An antibody Fv against a Brevibacillus protein, one substitution at a time

The target is a cyanophage baseplate Pam3 plug gp18 domain-containing protein from Brevibacillus, and the sequence used here may be a single domain of it. Its binding site combines a largely hydrophobic patch of strands with neighbouring loops.

Target sequence: MATIILPIMPSMNQNFTCTLPVGSQNITLAFSLTYNTPGEYWYMSITDHETGKMLVDAIPLLPSEYPAANLLDSHSYLKIGKAVIVSLNGDNSMPTFDSLGKEHLVVWSDDIE

Starting heavy and light variable domains: VH: EVQLVQSGAEVKKPGSSVKVSCKASGGFDEDDEFSWVRQAPGQGLEWMGAIATYTGYTNYAQKFQGRVTITADESTSTAYMELSSLRSEDTAVYYCARGTFVKYYLEYWGQGTLVTVSS VL: NFMLTQPHSVSESPGKTVTISCTRSSGKSIGKNVQWYQQRPGSAPTTVIYEGNKRHSGVPDRFSGSIDSSSNSASLTISGLKTEDEADYYCQSHGDNLWIKIFGGGTKLTVL

The predicted pose of the binder on its target:
Amino acid sequence: MATIILPIMPSMNQNFTCTLPVGSQNITLAFSLTYNTPGEYWYMSITDHETGKMLVDAIPLLPSEYPAANLLDSHSYLKIGKAVIVSLNGDNSMPTFDSLGKEHLVVWSDDIE
Amino acid sequence: EVQLVQSGAEVKKPGSSVKVSCKASGGFDEDDEFSWVRQAPGQGLEWMGAIATYTGYTNYAQKFQGRVTITADESTSTAYMELSSLRSEDTAVYYCARGTFVKYYLEYWGQGTLVTVSS
Amino acid sequence: NFMLTQPHSVSESPGKTVTISCTRSSGKSIGKNVQWYQQRPGSAPTTVIYEGNKRHSGVPDRFSGSIDSSSNSASLTISGLKTEDEADYYCQSHGDNLWIKIFGGGTKLTVL
Repeated sequence: MATIILPIMPSMNQNFTCTLPVGSQNITLAFSLTYNTPGEYWYMSITDHETGKMLVDAIPLLPSEYPAANLLDSHSYLKIGKAVIVSLNGDNSMPTFDSLGKEHLVVWSDDIE
Repeated sequence: EVQLVQSGAEVKKPGSSVKVSCKASGGFDEDDEFSWVRQAPGQGLEWMGAIATYTGYTNYAQKFQGRVTITADESTSTAYMELSSLRSEDTAVYYCARGTFVKYYLEYWGQGTLVTVSS
Repeated sequence: NFMLTQPHSVSESPGKTVTISCTRSSGKSIGKNVQWYQQRPGSAPTTVIYEGNKRHSGVPDRFSGSIDSSSNSASLTISGLKTEDEADYYCQSHGDNLWIKIFGGGTKLTVL
């Protein structure tokens, strides 16, 4: 099992790639994060880096109570892993512009169910 | 197999400090959370605090806030707990325990370090 | 305050079944974030049950965990008791936030 903390910074728009062994394959995903200022929330899109195809379009980064909900639950058919939000200070509120990447982290895992 | 090896037993005088180490064989993982748990003689387990070693972020139990400092050194894969202003009531076995900040349980435990505080 | 209450001691004969309770004192439901640790005399704790009912690797299937939401409690059940099961058992959950770890007071199991 492999786990990655997504390298998020408090910046309006950001993109980065990460590679994980998921199942029997290495998958390289391109992550795009944008802050919706009027709505006061972050959203994330995921693209297959090798093919350029959009896999996940604009999912909101919403908190959940224990156990942390898989942000990719509705996309489990893609077999691209799981993603959860964790709080390092125990504050299970909406990730703010300044808290994402600091007090709130997005953790990506190859734990396929 | 993950193994946690702690530093040896210590005898301390009241008012001094102690620093206990916990070395993780095989290094740190990105989601590692190391907790420190103590057990006074004949007593139960008491959580003191934890560190997320990749980020350096720490949380402490209210009882120990201000007296405990938890640190980690990635280059040596070692977590540390320092307890200051020692009193006789701090006589206990101190355990390090490894878990993840994604899951909220303590999966692997060190062998324990006895700290005796006496004049 | 969030507290986990365990009986101080329990005893039972070899081959029998014992159940150790862990009750959350107030507030929200105890939920599924309940772990059980075994501590033999002179030894460090070891993980037996995690997430309410999942056995840790290498733990015999005669150990089981359950959650009873109606009594706001978790239970560790040990069937087919062996003398080697004689130990202290601690439940653990989170406190007011998910980072804070809270232990029950511990239960001494005696196998007569």

Residues are numbered sequentially along each chain, not by an antibody scheme. All structures and outcomes here are computational predictions, with no experimental measurement behind them.

On the target, Ile5, Val86, Leu105 and Val107 lie in strands, while Tyr66, Leu88, Asn89 and Gly90 lie in loops. The heavy chain covers most of the strand patch, and both chains reach the loops.

We begin with leucine in place of heavy Tyr54, a CDR-H2 residue that rests against target Ile5. This substitution makes predicted binding weaker, so the starting design stays. The variant cannot be placed on the target reliably, which leaves no contacts to explain the loss.

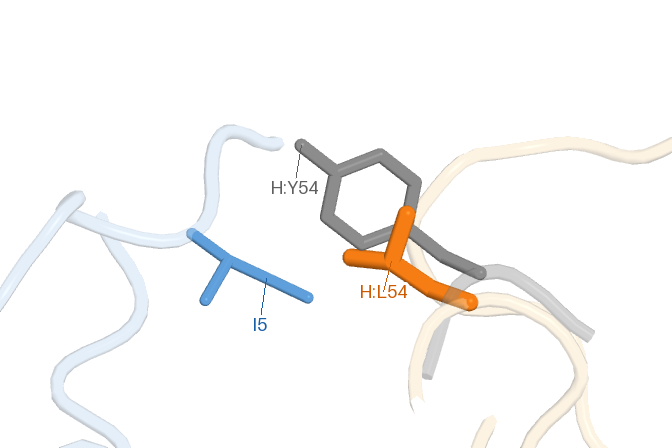
Leucine in place of heavy Tyr54 near target Ile5, with the old side chain gray, the new one orange and target residues blue. Here and below, any dashes link polar atoms that lie close in one sampled model; a bond that most other predictions lack is treated as absent in the text.

The next step puts valine in place of heavy Phe101 in CDR-H3, whose ring touches target Ile5, Val86, Leu88 and Leu105. Under this substitution, predicted affinity goes up, and the variant becomes the best design so far. Valine keeps only target Val86 and Leu88, while heavy Thr55 now reaches target Leu105. The smaller side chain may let the neighbouring loop settle closer.

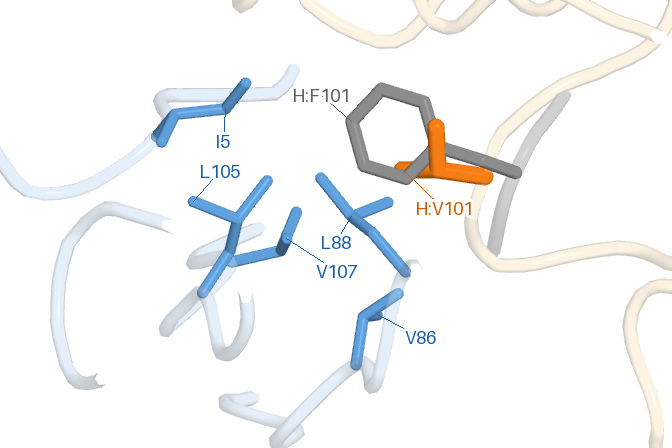
Valine in place of heavy Phe101, with target Ile5, Val86, Leu88, Leu105 and Val107.

Now consider serine in place of heavy Asn59, which hydrogen bonds from CDR-H2 to the backbone of target Leu88. Should the binder carry this serine, its affinity is expected to fall, so asparagine stays. Serine makes no lasting contact with the target, probably because it is too short to reach that backbone.

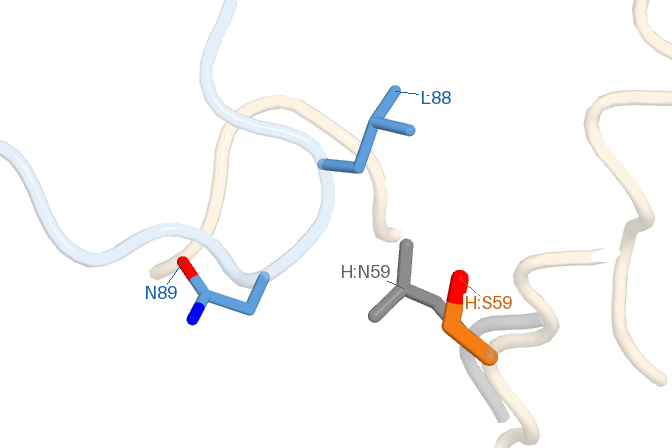
Serine in place of heavy Asn59, with target Leu88 and Asn89.

Also in CDR-H2, histidine goes in place of heavy Tyr57, which lies against target Leu88 and Asn89. Histidine makes predicted binding little different, and tyrosine is retained. The new ring still touches target Leu88 and hydrogen bonds to its backbone and to Asn89. Light His94 also gains contact with target Tyr66, and light Leu98 forms a backbone hydrogen bond with target Gly90. The new bonds may only repay the cost of taking polar groups out of water.

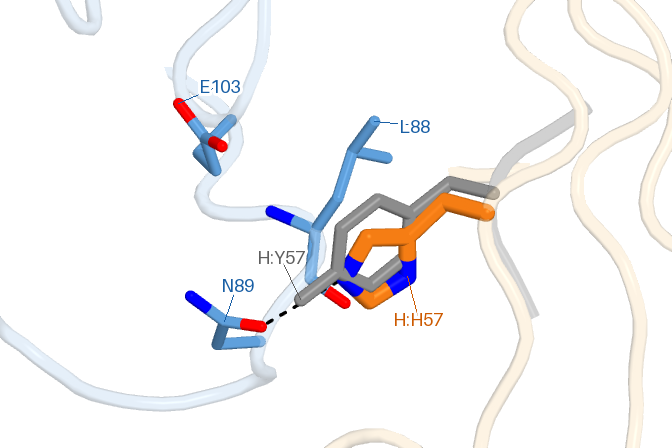
Histidine in place of heavy Tyr57, with target Leu88, Asn89 and Glu103.

Next comes glutamate in place of heavy Ala52, a CDR-H2 residue touching target Leu88. Under this substitution, computed affinity goes down, so alanine stays. Glutamate still meets target Leu88, but heavy Val101 no longer does. A larger, charged side chain probably suits this hydrophobic spot poorly and disturbs the packing around it.

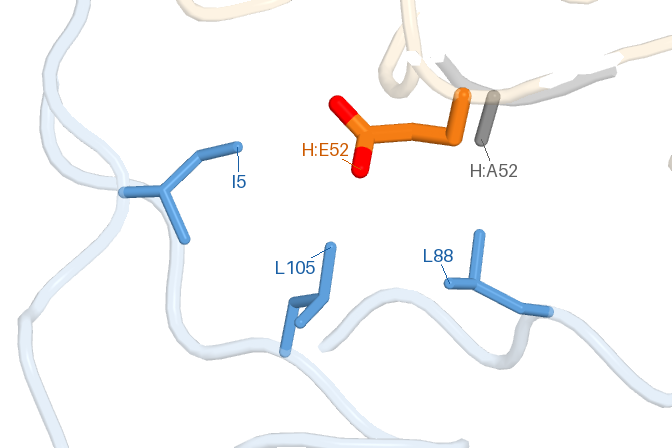
Glutamate in place of heavy Ala52, with target Ile5, Leu88 and Leu105.

In CDR-L3, glutamine goes in place of light Asn97, which sits against target Gly90. Should the binder carry glutamine, its predicted affinity will hold roughly steady, and the substitution is not kept. The longer amide only grazes target Asn89 and Gly90, and heavy Thr55 loses contact with target Leu88. The exact fit here seems to matter little.

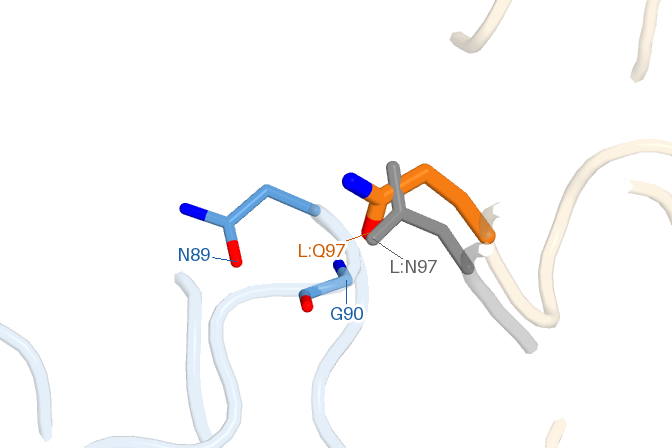
Glutamine in place of light Asn97, with target Asn89 and Gly90.

The following step puts tryptophan in place of light Glu51, a CDR-L2 residue that just brushes target Tyr66. Tryptophan makes modelled binding weaker, so glutamate stays. The indole hydrogen bonds to target Tyr66 and touches target Glu113. Heavy Lys103 gains a backbone hydrogen bond to the same tyrosine, while heavy Thr55 loses target Leu105. Accommodating the large ring may cost more at the strand patch than the added contacts return.

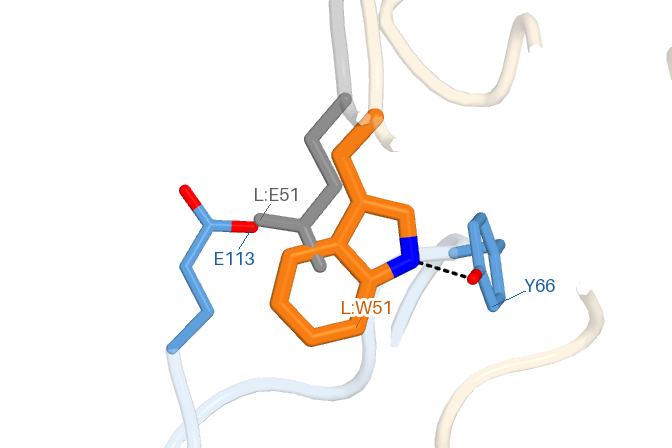
Tryptophan in place of light Glu51, with target Tyr66 and Glu113.

Back in CDR-H3, methionine goes in place of heavy Val101, which touches target Val86 and Leu88. Under methionine, predicted affinity goes down, and valine is retained. Methionine reaches target Ile5, Val86 and Leu105, much as phenylalanine does, and heavy Thr55 loses target Leu105. Both larger residues fare worse than valine, which suggests that they take up room better left to CDR-H2.

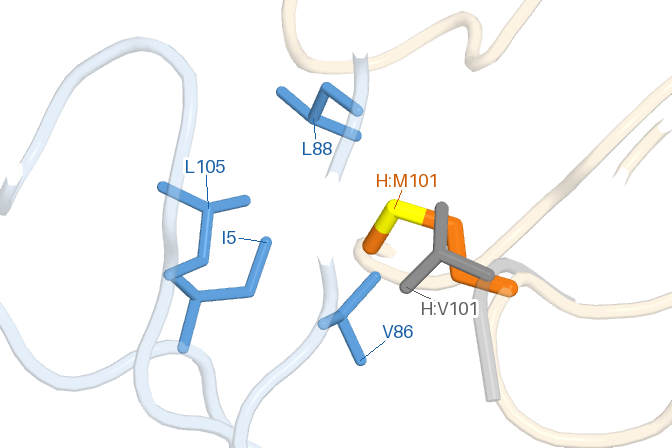
Methionine in place of heavy Val101, with target Ile5, Val86, Leu88 and Leu105.

In CDR-L1, asparagine goes in place of light Gly31, which has no consistent contact with the target. Should the binder carry this asparagine, its affinity is expected to rise. The substitution joins heavy Val101 in the best design so far. The new side chain lies against target Tyr66, probably helping to enclose that ring, and replacing glycine may also steady the binder loop.

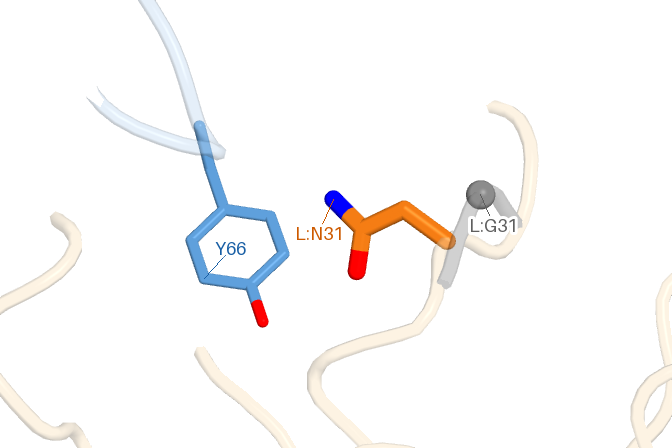
Asparagine in place of light Gly31, with target Tyr66.

On this background, histidine again goes in place of heavy Tyr57, which now touches target Leu88, Asn89 and Glu103. The substitution leaves predicted binding about the same, so tyrosine stays. Histidine touches target Leu88 and hydrogen bonds to its backbone and to Asn89, as before. The two rings appear to be comparable ways of meeting this loop.

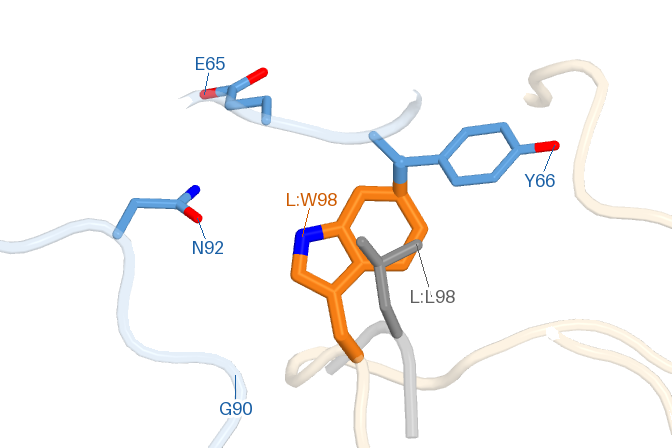
Histidine in place of heavy Tyr57, beside target Leu88, Asn89 and Glu103.

Next is tryptophan in place of light Leu98, a CDR-L3 residue in contact with target Tyr66. Under this substitution, computed affinity goes down, and leucine is kept. Tryptophan spreads across target Glu65, Tyr66 and Gly90, but light Asn97 loses target Gly90 and heavy Thr55 loses target Leu88. The ring seems to gain its contacts at the expense of other binder residues.

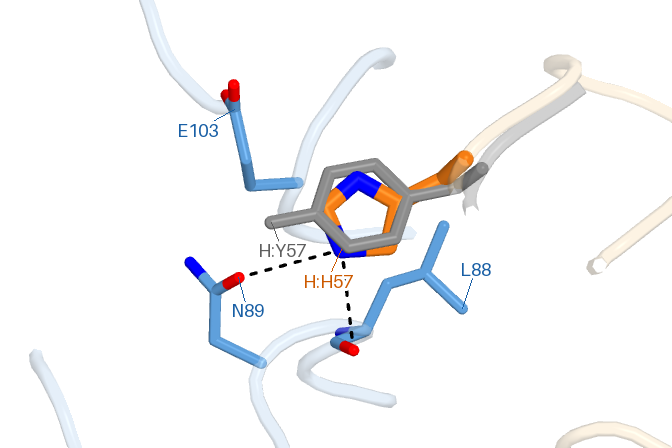
Tryptophan in place of light Leu98, with target Glu65, Tyr66, Gly90 and Asn92.

Another step puts tryptophan in place of light Asn33, which meets target Tyr66 from CDR-L1. Should the binder carry this tryptophan, its predicted affinity will fall sharply, so asparagine stays. Tryptophan still touches target Tyr66, while heavy Asp31 loses target Thr3. Extra bulk may shift the whole Fv, although the contacts alone do not explain so large a loss.

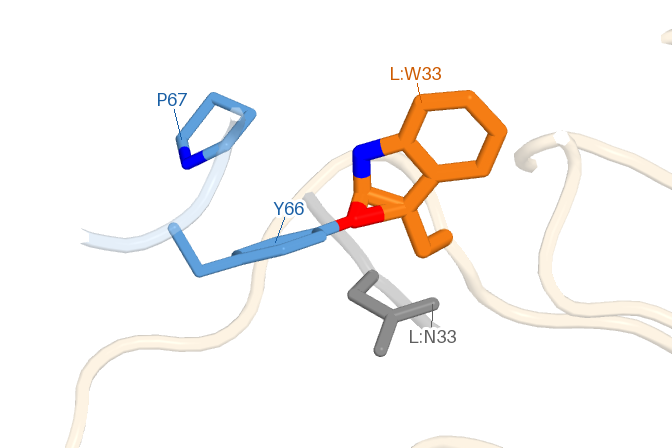
Tryptophan in place of light Asn33, with target Tyr66 and Pro67.

Now take arginine in place of light Trp99 in CDR-L3, which at this stage rests on target Leu88. Arginine makes predicted binding stronger and is carried forward. It runs along target Leu88, Asn89 and Gly90, and heavy Val101 picks up contact with target Val86. A flexible side chain with a polar tip may follow this partly polar loop better than a rigid indole does.

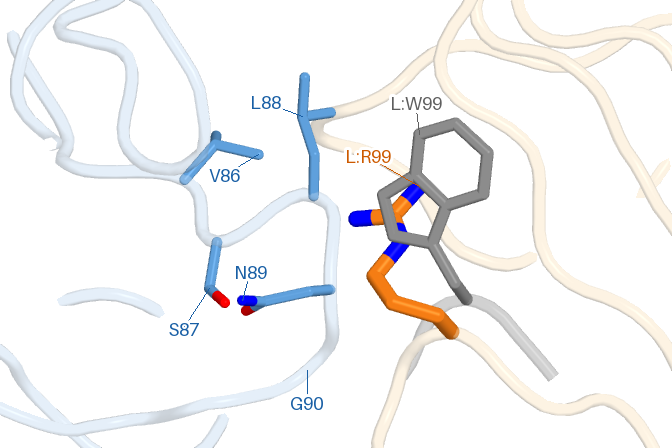
Arginine in place of light Trp99, with target Val86, Ser87, Leu88, Asn89 and Gly90.

Returning to CDR-H2, aspartate goes in place of heavy Asn59, the hydrogen-bond partner of the target Leu88 backbone. Under aspartate, predicted affinity goes down, so asparagine stays. Aspartate loses the bond and scarcely reaches target Leu88. Heavy Glu30 also loses target Ile4, and light Arg99 loses target Asn89. Aspartate matches asparagine in size but lacks its hydrogen-bond donor, so together with serine it suggests that this position needs both reach and a donor.

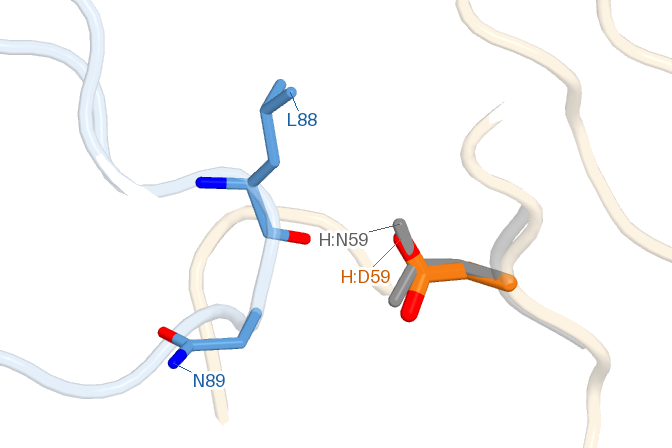
Aspartate in place of heavy Asn59, with target Leu88 and Asn89.

The best design overall carries valine in place of heavy Phe101, asparagine in place of light Gly31 and arginine in place of light Trp99. It is predicted to bind far better than the start, and its interface is modelled with confidence.

Final sequences: VH: EVQLVQSGAEVKKPGSSVKVSCKASGGFDEDDEFSWVRQAPGQGLEWMGAIATYTGYTNYAQKFQGRVTITADESTSTAYMELSSLRSEDTAVYYCARGTVVKYYLEYWGQGTLVTVSS VL: NFMLTQPHSVSESPGKTVTISCTRSSGKSINKNVQWYQQRPGSAPTTVIYEGNKRHSGVPDRFSGSIDSSSNSASLTISGLKTEDEADYYCQSHGDNLRIKIFGGGTKLTVL

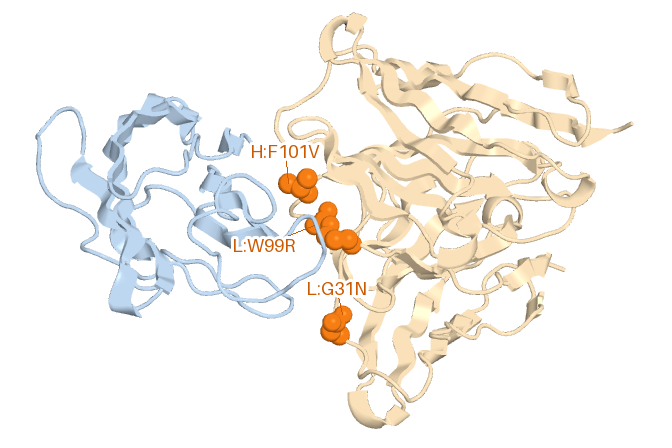
The whole final complex, with the target pale blue, the binder pale orange and the side chains that differ from the start as orange spheres.

On the target's hydrophobic patch, the predictions favor compact, uncharged side chains. Heavy Val101 covers target Val86 and Leu88, heavy Val102 meets target Val86 and Val107, and heavy Thr55 reaches target Leu88 and Leu105. Heavy position 52 does better with alanine than glutamate, while heavy position 54, beside target Ile5, does better with tyrosine than leucine. Heavy Glu30 and Asp31 hydrogen bond to the target's first strand, though neither is varied here.

Along the target loop from Leu88 to Gly90, the predictions favor an amide at heavy Asn59 to bond with the backbone and a long, flexible arginine at light position 99. Heavy position 57 accepts tyrosine or histidine, and light position 97 accepts asparagine or glutamine. Around target Tyr66, they favor the modestly sized light Asn31, Asn33 and Leu98, which sit alongside heavy Tyr104.

The predictions argue against tryptophan at light positions 51, 98 and especially 33, against bulk at heavy position 101, and against giving up the hydrogen bond from heavy Asn59. A side chain that touches more of this target does not necessarily improve the design, so check what the rest of the interface loses to make room for it.